Designing a minibinder against a Pedobacter response regulator

The target, a response regulator from Pedobacter glucosidilyticus (possibly one domain of it): MSKENISNAIWIVEDDPDDRLMLKEAFKEFNYIKPLVFFEDGEKIIEILKKKRHKPRPNLILLDLNMPKINGRQVLAFIKEHEKTKNIPVVIFTTSRSEQEKTDSLKMGASDFITKPYKFNEMLKIAGDLIKSYG

The starting binder, a 94-residue miniprotein: SEEERENAEALEQLVAAVREGLPPDVAAEIQARFRAAAGIEDPLERERAYRRAMREYRRRMPETREGHKAIYEVKQRLKVLILNGRRELARLRQ

The predicted pose of the binder on its target:
């Protein structure tokens, strides 16, 4: 483990506190011990990615598209347009069921597009799959 | 339309989810608030009414792990209704 714990983390960009709480609860069910790092808006994650003196690099960025001010498409575009960040896996995790938004996100370089589940037990399955693939 | 069908389904599922974790008379009151909101024609006023109903629902729910899960599940259905309302508003402004 590096001295910068945020480098082995899953970064979660999510402005909704209820969604953040349920994600925390879901990962807790798997005794996931690596860090979960939450960003409440897209501006903050872009600021951190720009200030890369020690190159913190998460295993995954889990990204909501529907955020105020800087939306998730802008964050995804920033990540994938820059050499230092474009190889970070980004999984979209959002309310939309739009096939157009899914297609657009994948074309922009997202690794996957996951619609937020209605039920918590479905959230558990998603968390387990994310841990297996990126944890 | 597809949005009208999606909204009807989301509302039915939301109302069903509200029943869980509340006494029947309280659940009926909260359900009536969501149904009244759904009947509002103006998308901005409808969204405000949905948000008021959600605040009242949250106020009545216990601060327990089970309560938080129930709130999440109701809120995910509400987000569909709000998202579609915002798309409707955008079309009206074109």
């Amino acid at each position: 483990m590096s001295k910068e714990n945020i480098s082995n983390a899953i970064w979660i960009v999510e402005d909704d506190p209820d969604d953040r709480l349920m994600l925390k609860e879901a990962f807790k069910e798997f005794n996931y011990i690596k860090p979960l790092v939450f960003f409440e808006d897209g501006e903050k994650i872009i600021e951190i990615l720009k200030k890369k003196r020690h190159k913190p690099r998460p295993n995954l960025i889990l990204l909501d598209l529907n955020m105020p001010k800087i939306n998730g498409r802008q964050v995804l575009a920033f990540i994938k347009e820059h050499e230092k960040t474009k190889n970070i896996p980004v999984v979209i995790f959002t309310t939309s069921r739009s096939e157009q938004e899914k297609t657009d996100s994948l074309k922009m370089g997202a690794s996957d597009f996951i619609t937020k589940p209605y039920k918590f037990n479905e959230m558990l399955k998603i968390a387990g799959d994310l841990i297996k693939s990126y944890g | 339309s597809e949005e009208e069908r999606e909204n009807a389904e989301a509302l039915e599922q939301l109302v069903a989810a509200v029943r869980e974790g509340l006494p029947p008379d309280v659940a009926a009151e909260i359900q009536a608030r969501f149904r009244a909101a759904a009947g509002i024609e103006d998308p901005l006023e409808r969204e405000r009414a949905y948000r008021r109903a959600m605040r009242e629902y949250r106020r009545r729910m216990p601060e327990t792990r089970e309560g938080h899960k129930a709130i999440y599940e109701v809120k995910q259905r509400l987000k569909v209704l709000i998202l579609n309302g915002r798309r409707e508003l955008a079309r009206l402004r074109q």

The site on the target includes an acidic cluster (Asp16, Asp18, Asp19), two glutamates (Glu25, Glu29), a hydrophobic patch (Leu21, Met22, Phe120, Met123) and a loop running from Lys116 to Lys119. The binder meets it mainly with helix 4. All structures and binding effects here are computational predictions, with no experimental measurements behind them. Every mutation is in the binder, and each variant is compared with its parent, the best design up to that point.

1. What does changing arginine 77 to tyrosine do? Prediction: binding is improved, and this variant becomes the parent. Both side chains, in helix 4, lie against the target's Tyr118. The binder's Tyr72 now reaches that ring too, while its Glu73 loses a salt bridge to target Lys119 and a hydrogen bond to the Phe120 backbone. An aromatic partner may suit Tyr118, but these mixed changes leave the cause uncertain.

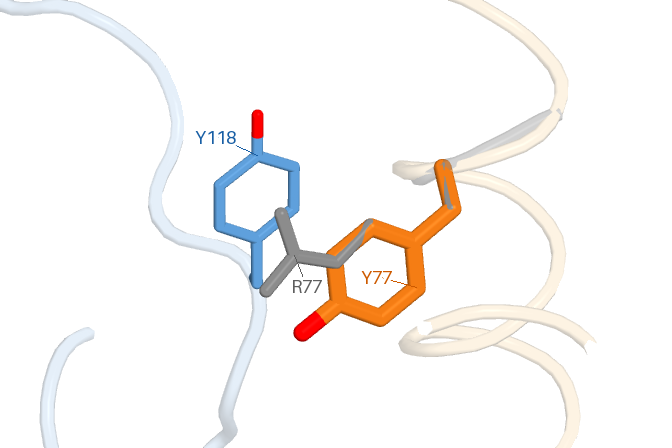
Arginine 77 to tyrosine beside target Tyr118, with the old side chain gray, the new one orange and target residues blue. Only one of the repeated predictions is pictured each time, with dashes for its possible hydrogen bonds; some don't hold up in repeat predictions, and the text doesn't count them.

2. What about tyrosine 72 to proline? Prediction: binding is greatly reduced, and no reliable complex emerges. The parent's Tyr72 contacts the target's Asp19, Met22, Tyr118 and Met123 and hydrogen-bonds to the Pro117 backbone. Proline removes the ring and, lacking a backbone NH, probably distorts helix 4.

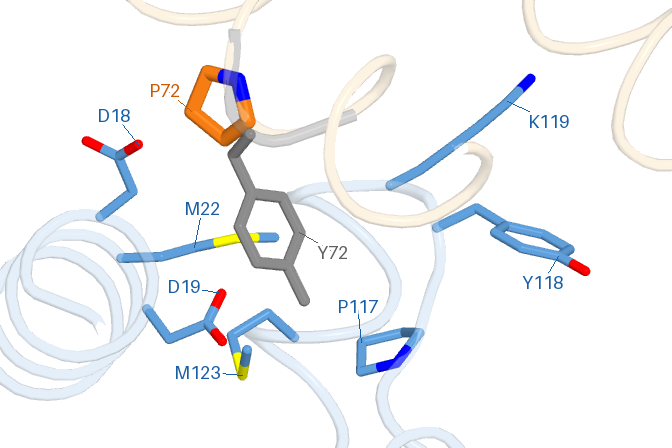
Tyrosine 72 to proline, with target Asp19, Met22, Pro117, Tyr118 and Met123.

3. How does glutamate 73 to tyrosine fare? Prediction: it strongly impairs binding. Glu73 rests against the target's Lys119, whereas tyrosine also reaches Tyr118 and Phe120 and hydrogen-bonds to the latter's backbone. However, the binder's Tyr72 and Val80 both lose touch with Tyr118. The bulky ring may win its contacts at its neighbors' expense, and it removes a negative charge beside a lysine.

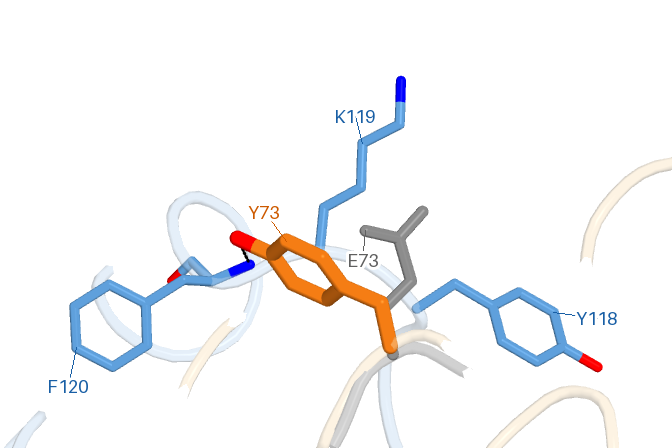
Glutamate 73 to tyrosine, with target Tyr118, Lys119 and Phe120.

4. What follows from tyrosine 72 to arginine? Prediction: binding is sharply reduced. Arginine keeps contact with the target's Met22, touches Asp18, forms a salt bridge with Asp19 and hydrogen-bonds to the backbone of Pro117 and Tyr118. It no longer reaches Met123, though. Added polar bonds seem a poor substitute for a ring between the methionines.

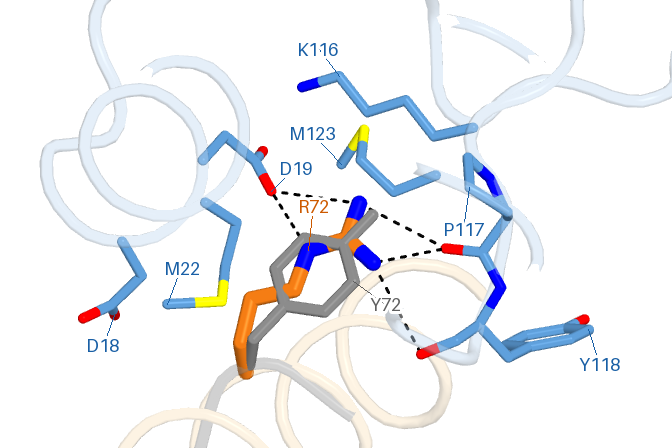
Tyrosine 72 to arginine, with target Asp18, Asp19, Met22, Pro117, Tyr118 and Met123.

5. Does arginine 65 to lysine matter? Prediction: binding is essentially unchanged, so the parent stays. Arg65, in helix 4, forms salt bridges with the target's Glu25 and Glu29, while lysine only grazes Glu25. Those bridges may be worth little, perhaps because Arg65 also sits near the target's positive Lys28.

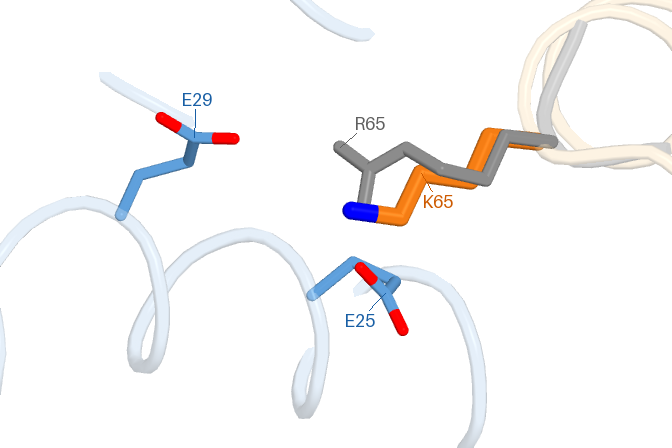
Arginine 65 to lysine, with target Glu25 and Glu29.

6. What happens with lysine 69 to isoleucine plus tyrosine 72 to phenylalanine? Prediction: binding is improved, and both mutations are carried forward. Ile69 covers the target's Met22 and Phe120 as lysine does, but without a charge. Phe72 stays against Asp19, Met22 and Met123, giving up the Tyr118 contact and the Pro117 hydrogen bond. The binder's Glu73 regains its bonds to target Lys119 and Phe120, and its Leu83 meets target Ser96. A less polar face plausibly suits the hydrophobic patch, though neither mutation can be credited alone.

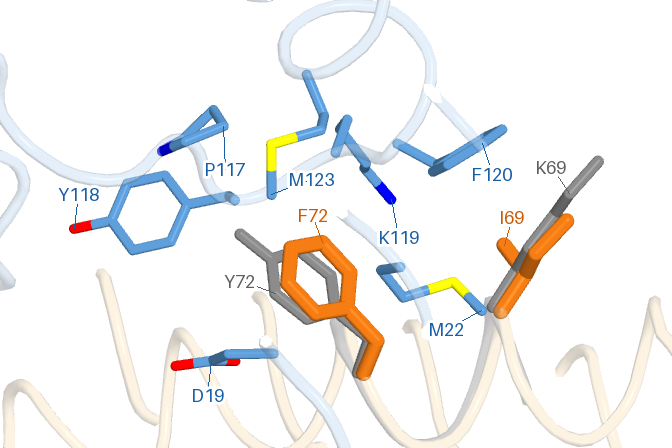
Lysine 69 to isoleucine and tyrosine 72 to phenylalanine, with target Met22, Phe120 and Met123.

7. And isoleucine 71 to valine? Prediction: binding is about the same, and the parent is kept. Either side chain only brushes the target's Asp18 from helix 4, so losing a carbon here probably alters little.

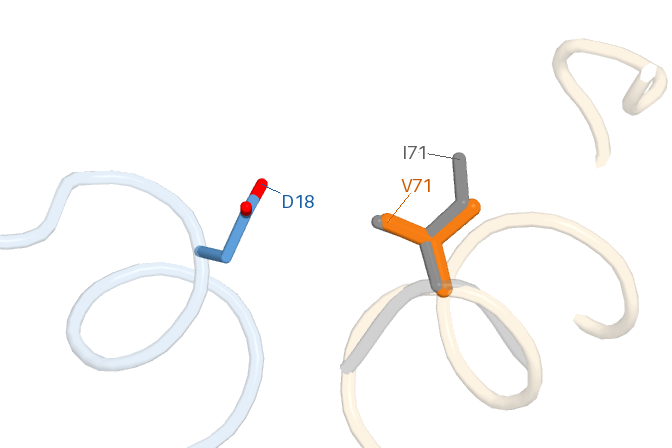
Isoleucine 71 to valine beside target Asp18.

8. What comes of combining arginine 65 to lysine, lysine 75 to arginine, glutamine 76 to alanine and lysine 79 to glutamate? Prediction: binding is greatly reduced. Lys65 keeps only the bridge to target Glu29. Arg75 still pairs with the target's Asp16 and Asp18 and adds Asp19, but Ala76 cannot hydrogen-bond to Asp19. Glu79 replaces salt bridges to Asp16 and Asp19 with a negative charge near Asp16. Farther along, the binder's Leu83 and Arg87 let go of target Ser96, and Arg87 of Glu101. The charge reversal is a likely contributor, but is not isolated.

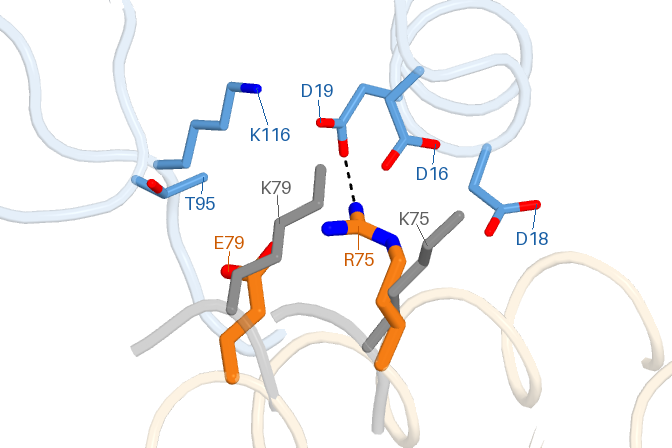
Lysine 75 to arginine and lysine 79 to glutamate, with target Asp16, Asp18 and Asp19.

9. How do arginine 65 to isoleucine and tyrosine 77 to phenylalanine perform together? Prediction: they impair binding. Ile65 trades salt bridges to the target's Glu25 and Glu29 for simple contact with Glu25, while Phe77 remains against Tyr118. The cost could come from a branched nonpolar group beside an acid or from the missing hydroxyl; the contacts cannot tell these apart.

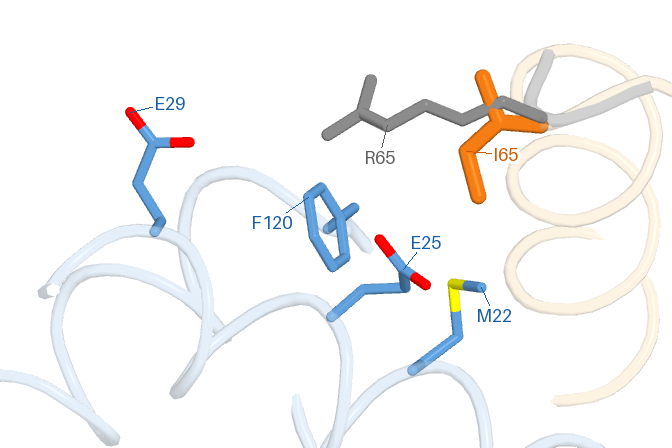
Arginine 65 to isoleucine, with target Met22, Glu25, Glu29 and Phe120.

10. What of glutamate 6 to leucine, isoleucine 71 to asparagine, phenylalanine 72 to proline and lysine 79 to arginine? Prediction: binding is severely reduced, with no dependable placement of the binder. Leucine cannot make the salt bridge from Glu6, in helix 1, to the target's Arg97, although Arg79 preserves the charge that faces Asp16 and Asp19. Proline is the main suspect, since it is highly damaging alone in variant 2.

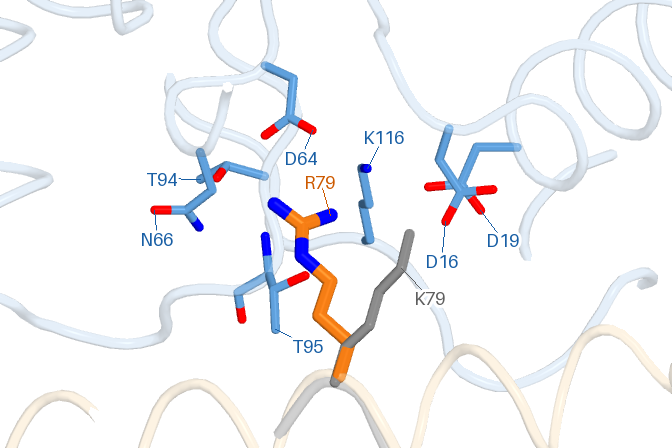
Lysine 79 to arginine near target Asp16, Asp19 and Lys116, with the variant laid onto the parent's pose.

11. What is the effect of arginine 65 to glutamate, isoleucine 69 to threonine, isoleucine 71 to methionine and lysine 79 to serine? Prediction: binding is much reduced. Glu65 and Thr69 make no lasting contact, abandoning the target's glutamates and its Met22 and Phe120, respectively. Met71 skims Met22, and Ser79 touches Thr95 instead of pairing with Asp16 and Asp19. The binder's His68 also leaves target Leu21. New contacts, including a bridge from binder Arg51 to target Asp16, apparently cannot offset losing both charge pairing and hydrophobic cover.

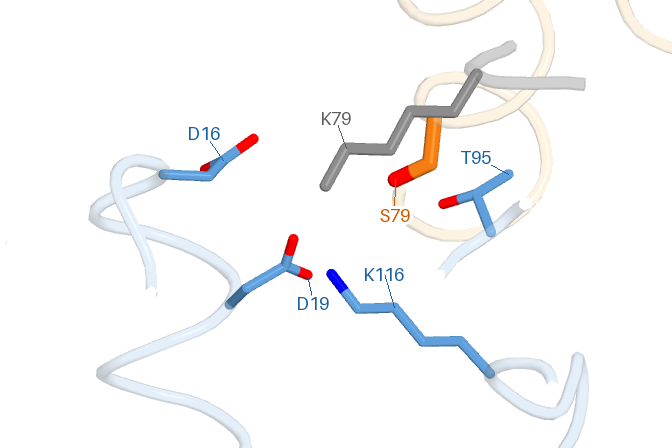
Lysine 79 to serine, with target Asp16, Asp19, Thr95 and Lys116.

12. Do arginine 51 to lysine and tyrosine 77 to arginine make a difference? Prediction: binding is effectively unchanged, and neither is kept. Position 51, in helix 3, has no consistent target contact either way. Arg77 still leans on the target's Tyr118, though its charge lies near Lys119. Since this reverses variant 1 at no clear cost, tyrosine's advantage may depend on the surrounding sequence.

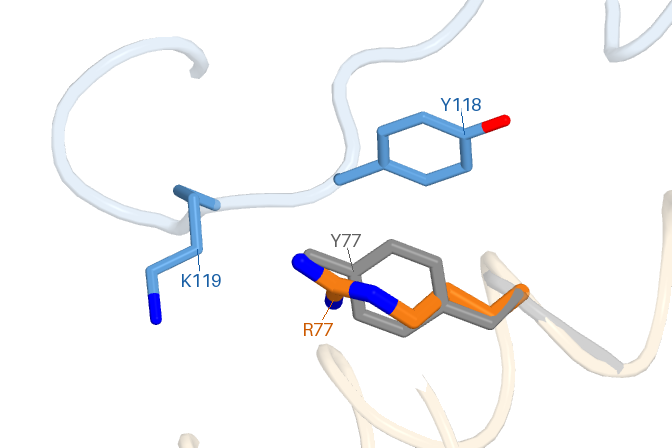
Tyrosine 77 to arginine, with target Tyr118 and Lys119.

13. What about glutamate 6 to glutamine with arginine 65 to phenylalanine? Prediction: binding is unchanged, leaving the parent in place. Gln6 drops the bridge to the target's Arg97. Phe65 gives up the bridges to Glu25 and Glu29 but lies against Glu25 and Phe120. Reaching the hydrophobic patch may compensate, something Ile65 in variant 9 does not manage.

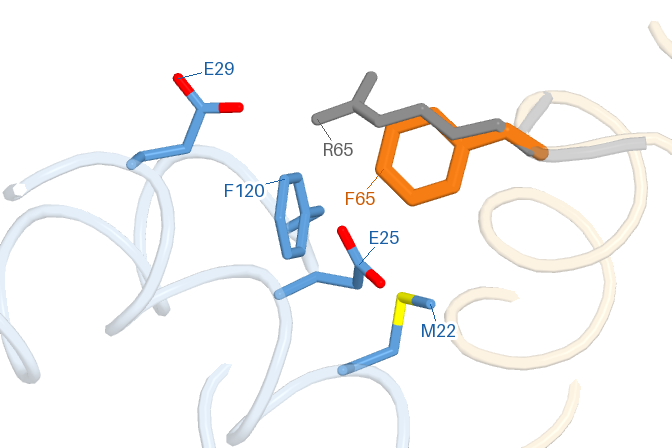
Arginine 65 to phenylalanine, with target Met22, Glu25, Glu29 and Phe120.

14. How does glutamate 6 to valine fare alone? Prediction: binding stays about level, and the mutation is not retained. Valine loses the salt bridge to the target's Arg97 and finds no replacement, suggesting that this helix 1 contact contributes little.

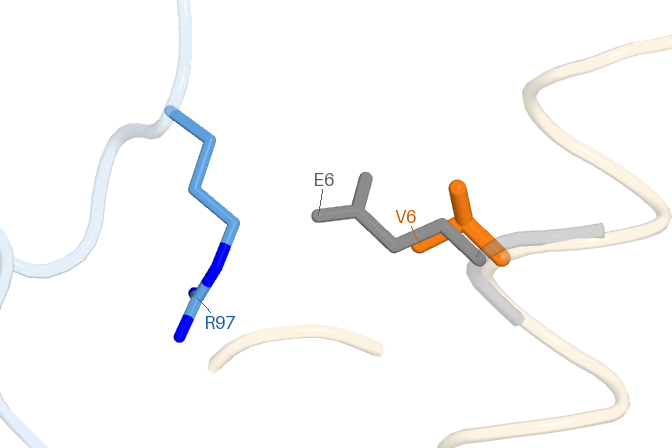
Glutamate 6 to valine near target Arg97.

15. What results from glutamate 6 to glutamine, alanine 8 to arginine, alanine 10 to valine and arginine 59 to alanine? Prediction: binding is improved, and all four enter the parent. Gln6 loses the bridge to the target's Arg97, and Val10, also in helix 1, newly grazes Tyr118. Positions 8 and 59, in helices 1 and 3, have no persistent target contact before or after. These contacts do not explain the gain.

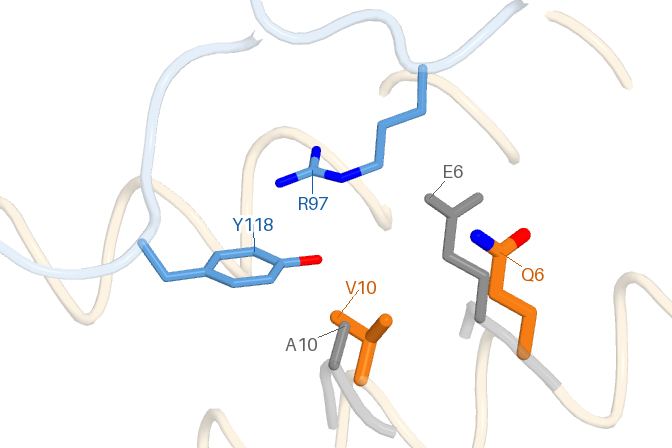
Glutamate 6 to glutamine and alanine 10 to valine, with target Arg97 and Tyr118.

16. What do lysine 75 to glutamate and valine 80 to phenylalanine do? Prediction: they strongly impair binding. Lys75 forms salt bridges with the target's Asp16 and Asp18, whereas Glu75 faces both with a negative charge. Phe80 contacts Arg97 in place of valine's partner, Tyr118. Repulsion is a plausible cause, though the lost Tyr118 contact may share the blame.

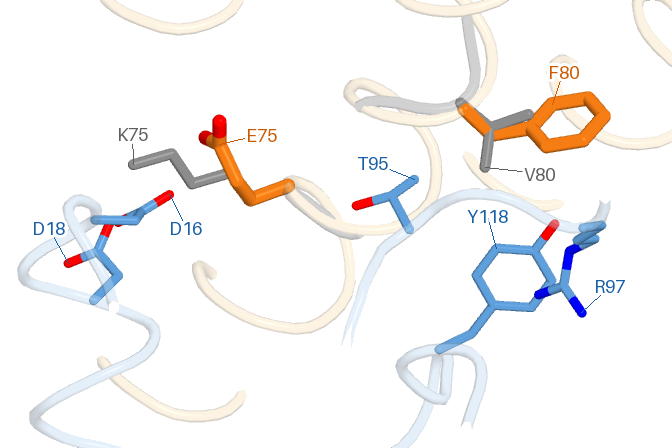
Lysine 75 to glutamate and valine 80 to phenylalanine, with target Asp16, Asp18, Arg97 and Tyr118.

17. What happens with arginine 58 to tryptophan, isoleucine 69 to lysine, glutamate 73 to aspartate and valine 80 to isoleucine? Prediction: binding is greatly reduced, and the complex cannot be modelled convincingly. Tryptophan removes the helix 3 charge that pairs with the target's Asp18, and lysine returns a charge to the position covering Met22 and Phe120. Aspartate may be too short for Glu73's bonds to Lys119 and Phe120, while isoleucine adds bulk where valine meets Tyr118. No single cause can be picked out.

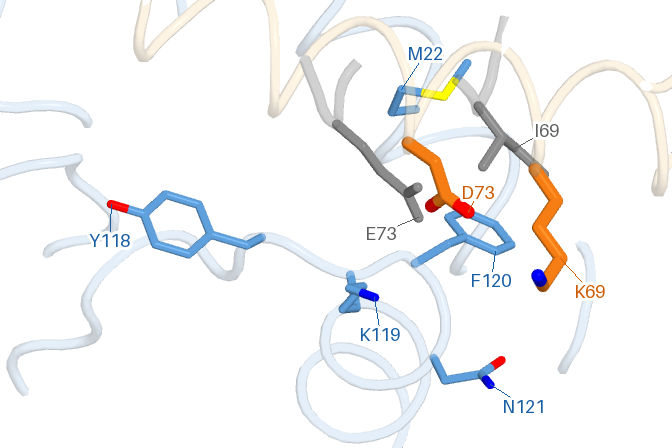
Isoleucine 69 to lysine and glutamate 73 to aspartate, with target Met22, Lys119 and Phe120.

18. And phenylalanine 72 to threonine? Prediction: binding is reduced. Threonine touches the target's Asp18 and Met22 but misses Met123, and the binder's Lys75 loses its close packing with target Asp16. As with arginine here, the loss suggests that the methionines favor a large ring.

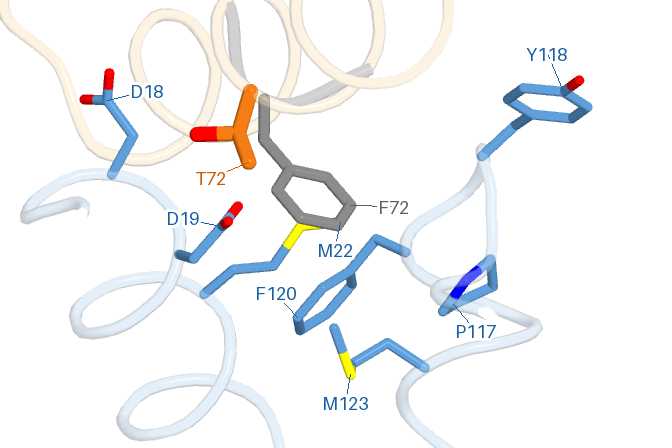
Phenylalanine 72 to threonine, with target Asp18, Met22 and Met123.

19. How does the binder respond to arginine 58 to leucine, lysine 75 to asparagine, glutamine 76 to leucine and tyrosine 77 to asparagine? Prediction: binding is severely reduced, with no credible bound arrangement. The mutations remove the charges that pair with the target's Asp16 and Asp18, the group that hydrogen-bonds to Asp19, and a ring against Tyr118. Leaving the acidic cluster so poorly partnered probably contributes.

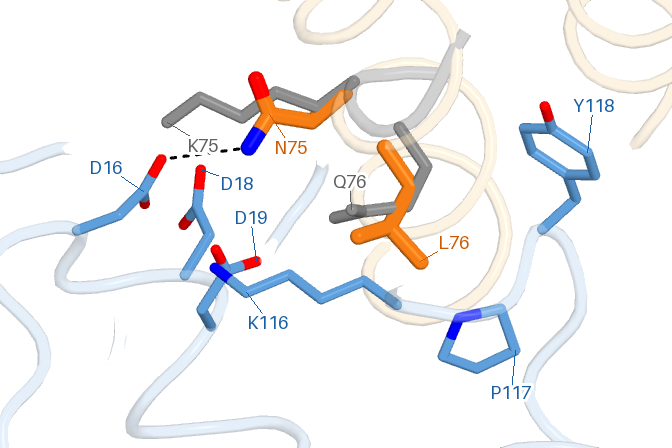
Lysine 75 to asparagine and glutamine 76 to leucine, with target Asp16, Asp18, Asp19 and Tyr118.

The best design is variant 15, which also carries the mutations of variants 1 and 6. Its predicted binding is greatly improved over the start, and its interface is modelled with confidence.

Its sequence: SEEERQNREVLEQLVAAVREGLPPDVAAEIQARFRAAAGIEDPLERERAYRRAMREYRARMPETREGHIAIFEVKQYLKVLILNGRRELARLRQ

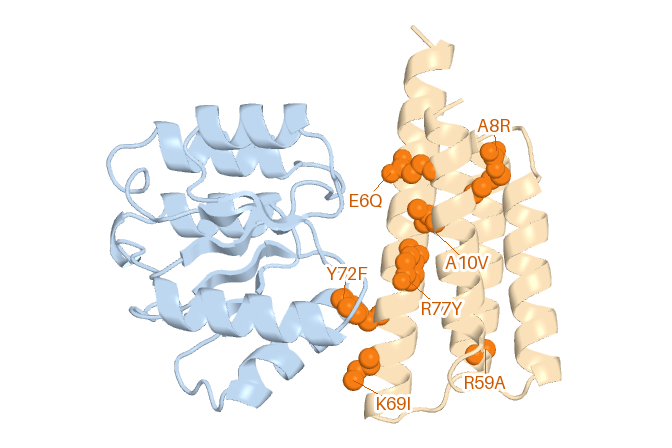
The final complex, with the target pale blue, the binder pale orange and side chains that differ from the start as orange spheres.

For this target, the predictions favor an unbroken helix 4 that combines hydrophobic and positive side chains. The clearest preference is an aromatic ring at binder position 72, against the target's Met22 and Met123. In the best design this is phenylalanine, with Ile69 covering target Met22 and Phe120 and His68 against Leu21.

The target's acidic cluster appears to want the binder's Arg58, Lys75 and Lys79, plus a hydrogen bond from Gln76, although that evidence comes from combined mutations. Along the loops, the favored arrangement has binder Glu73 engaging target Lys119 and the Phe120 backbone, Tyr77 and Val80 against Tyr118, Leu83 against Thr95 and Ser96, and Arg87 bonding to Ser96 and Glu101.

Binder positions 6, 65, 71 and 77 tolerate some substitutions. The predictions argue against proline, arginine or threonine at 72, tyrosine at 73, and combinations that remove or reverse the positive charges facing the target's aspartates.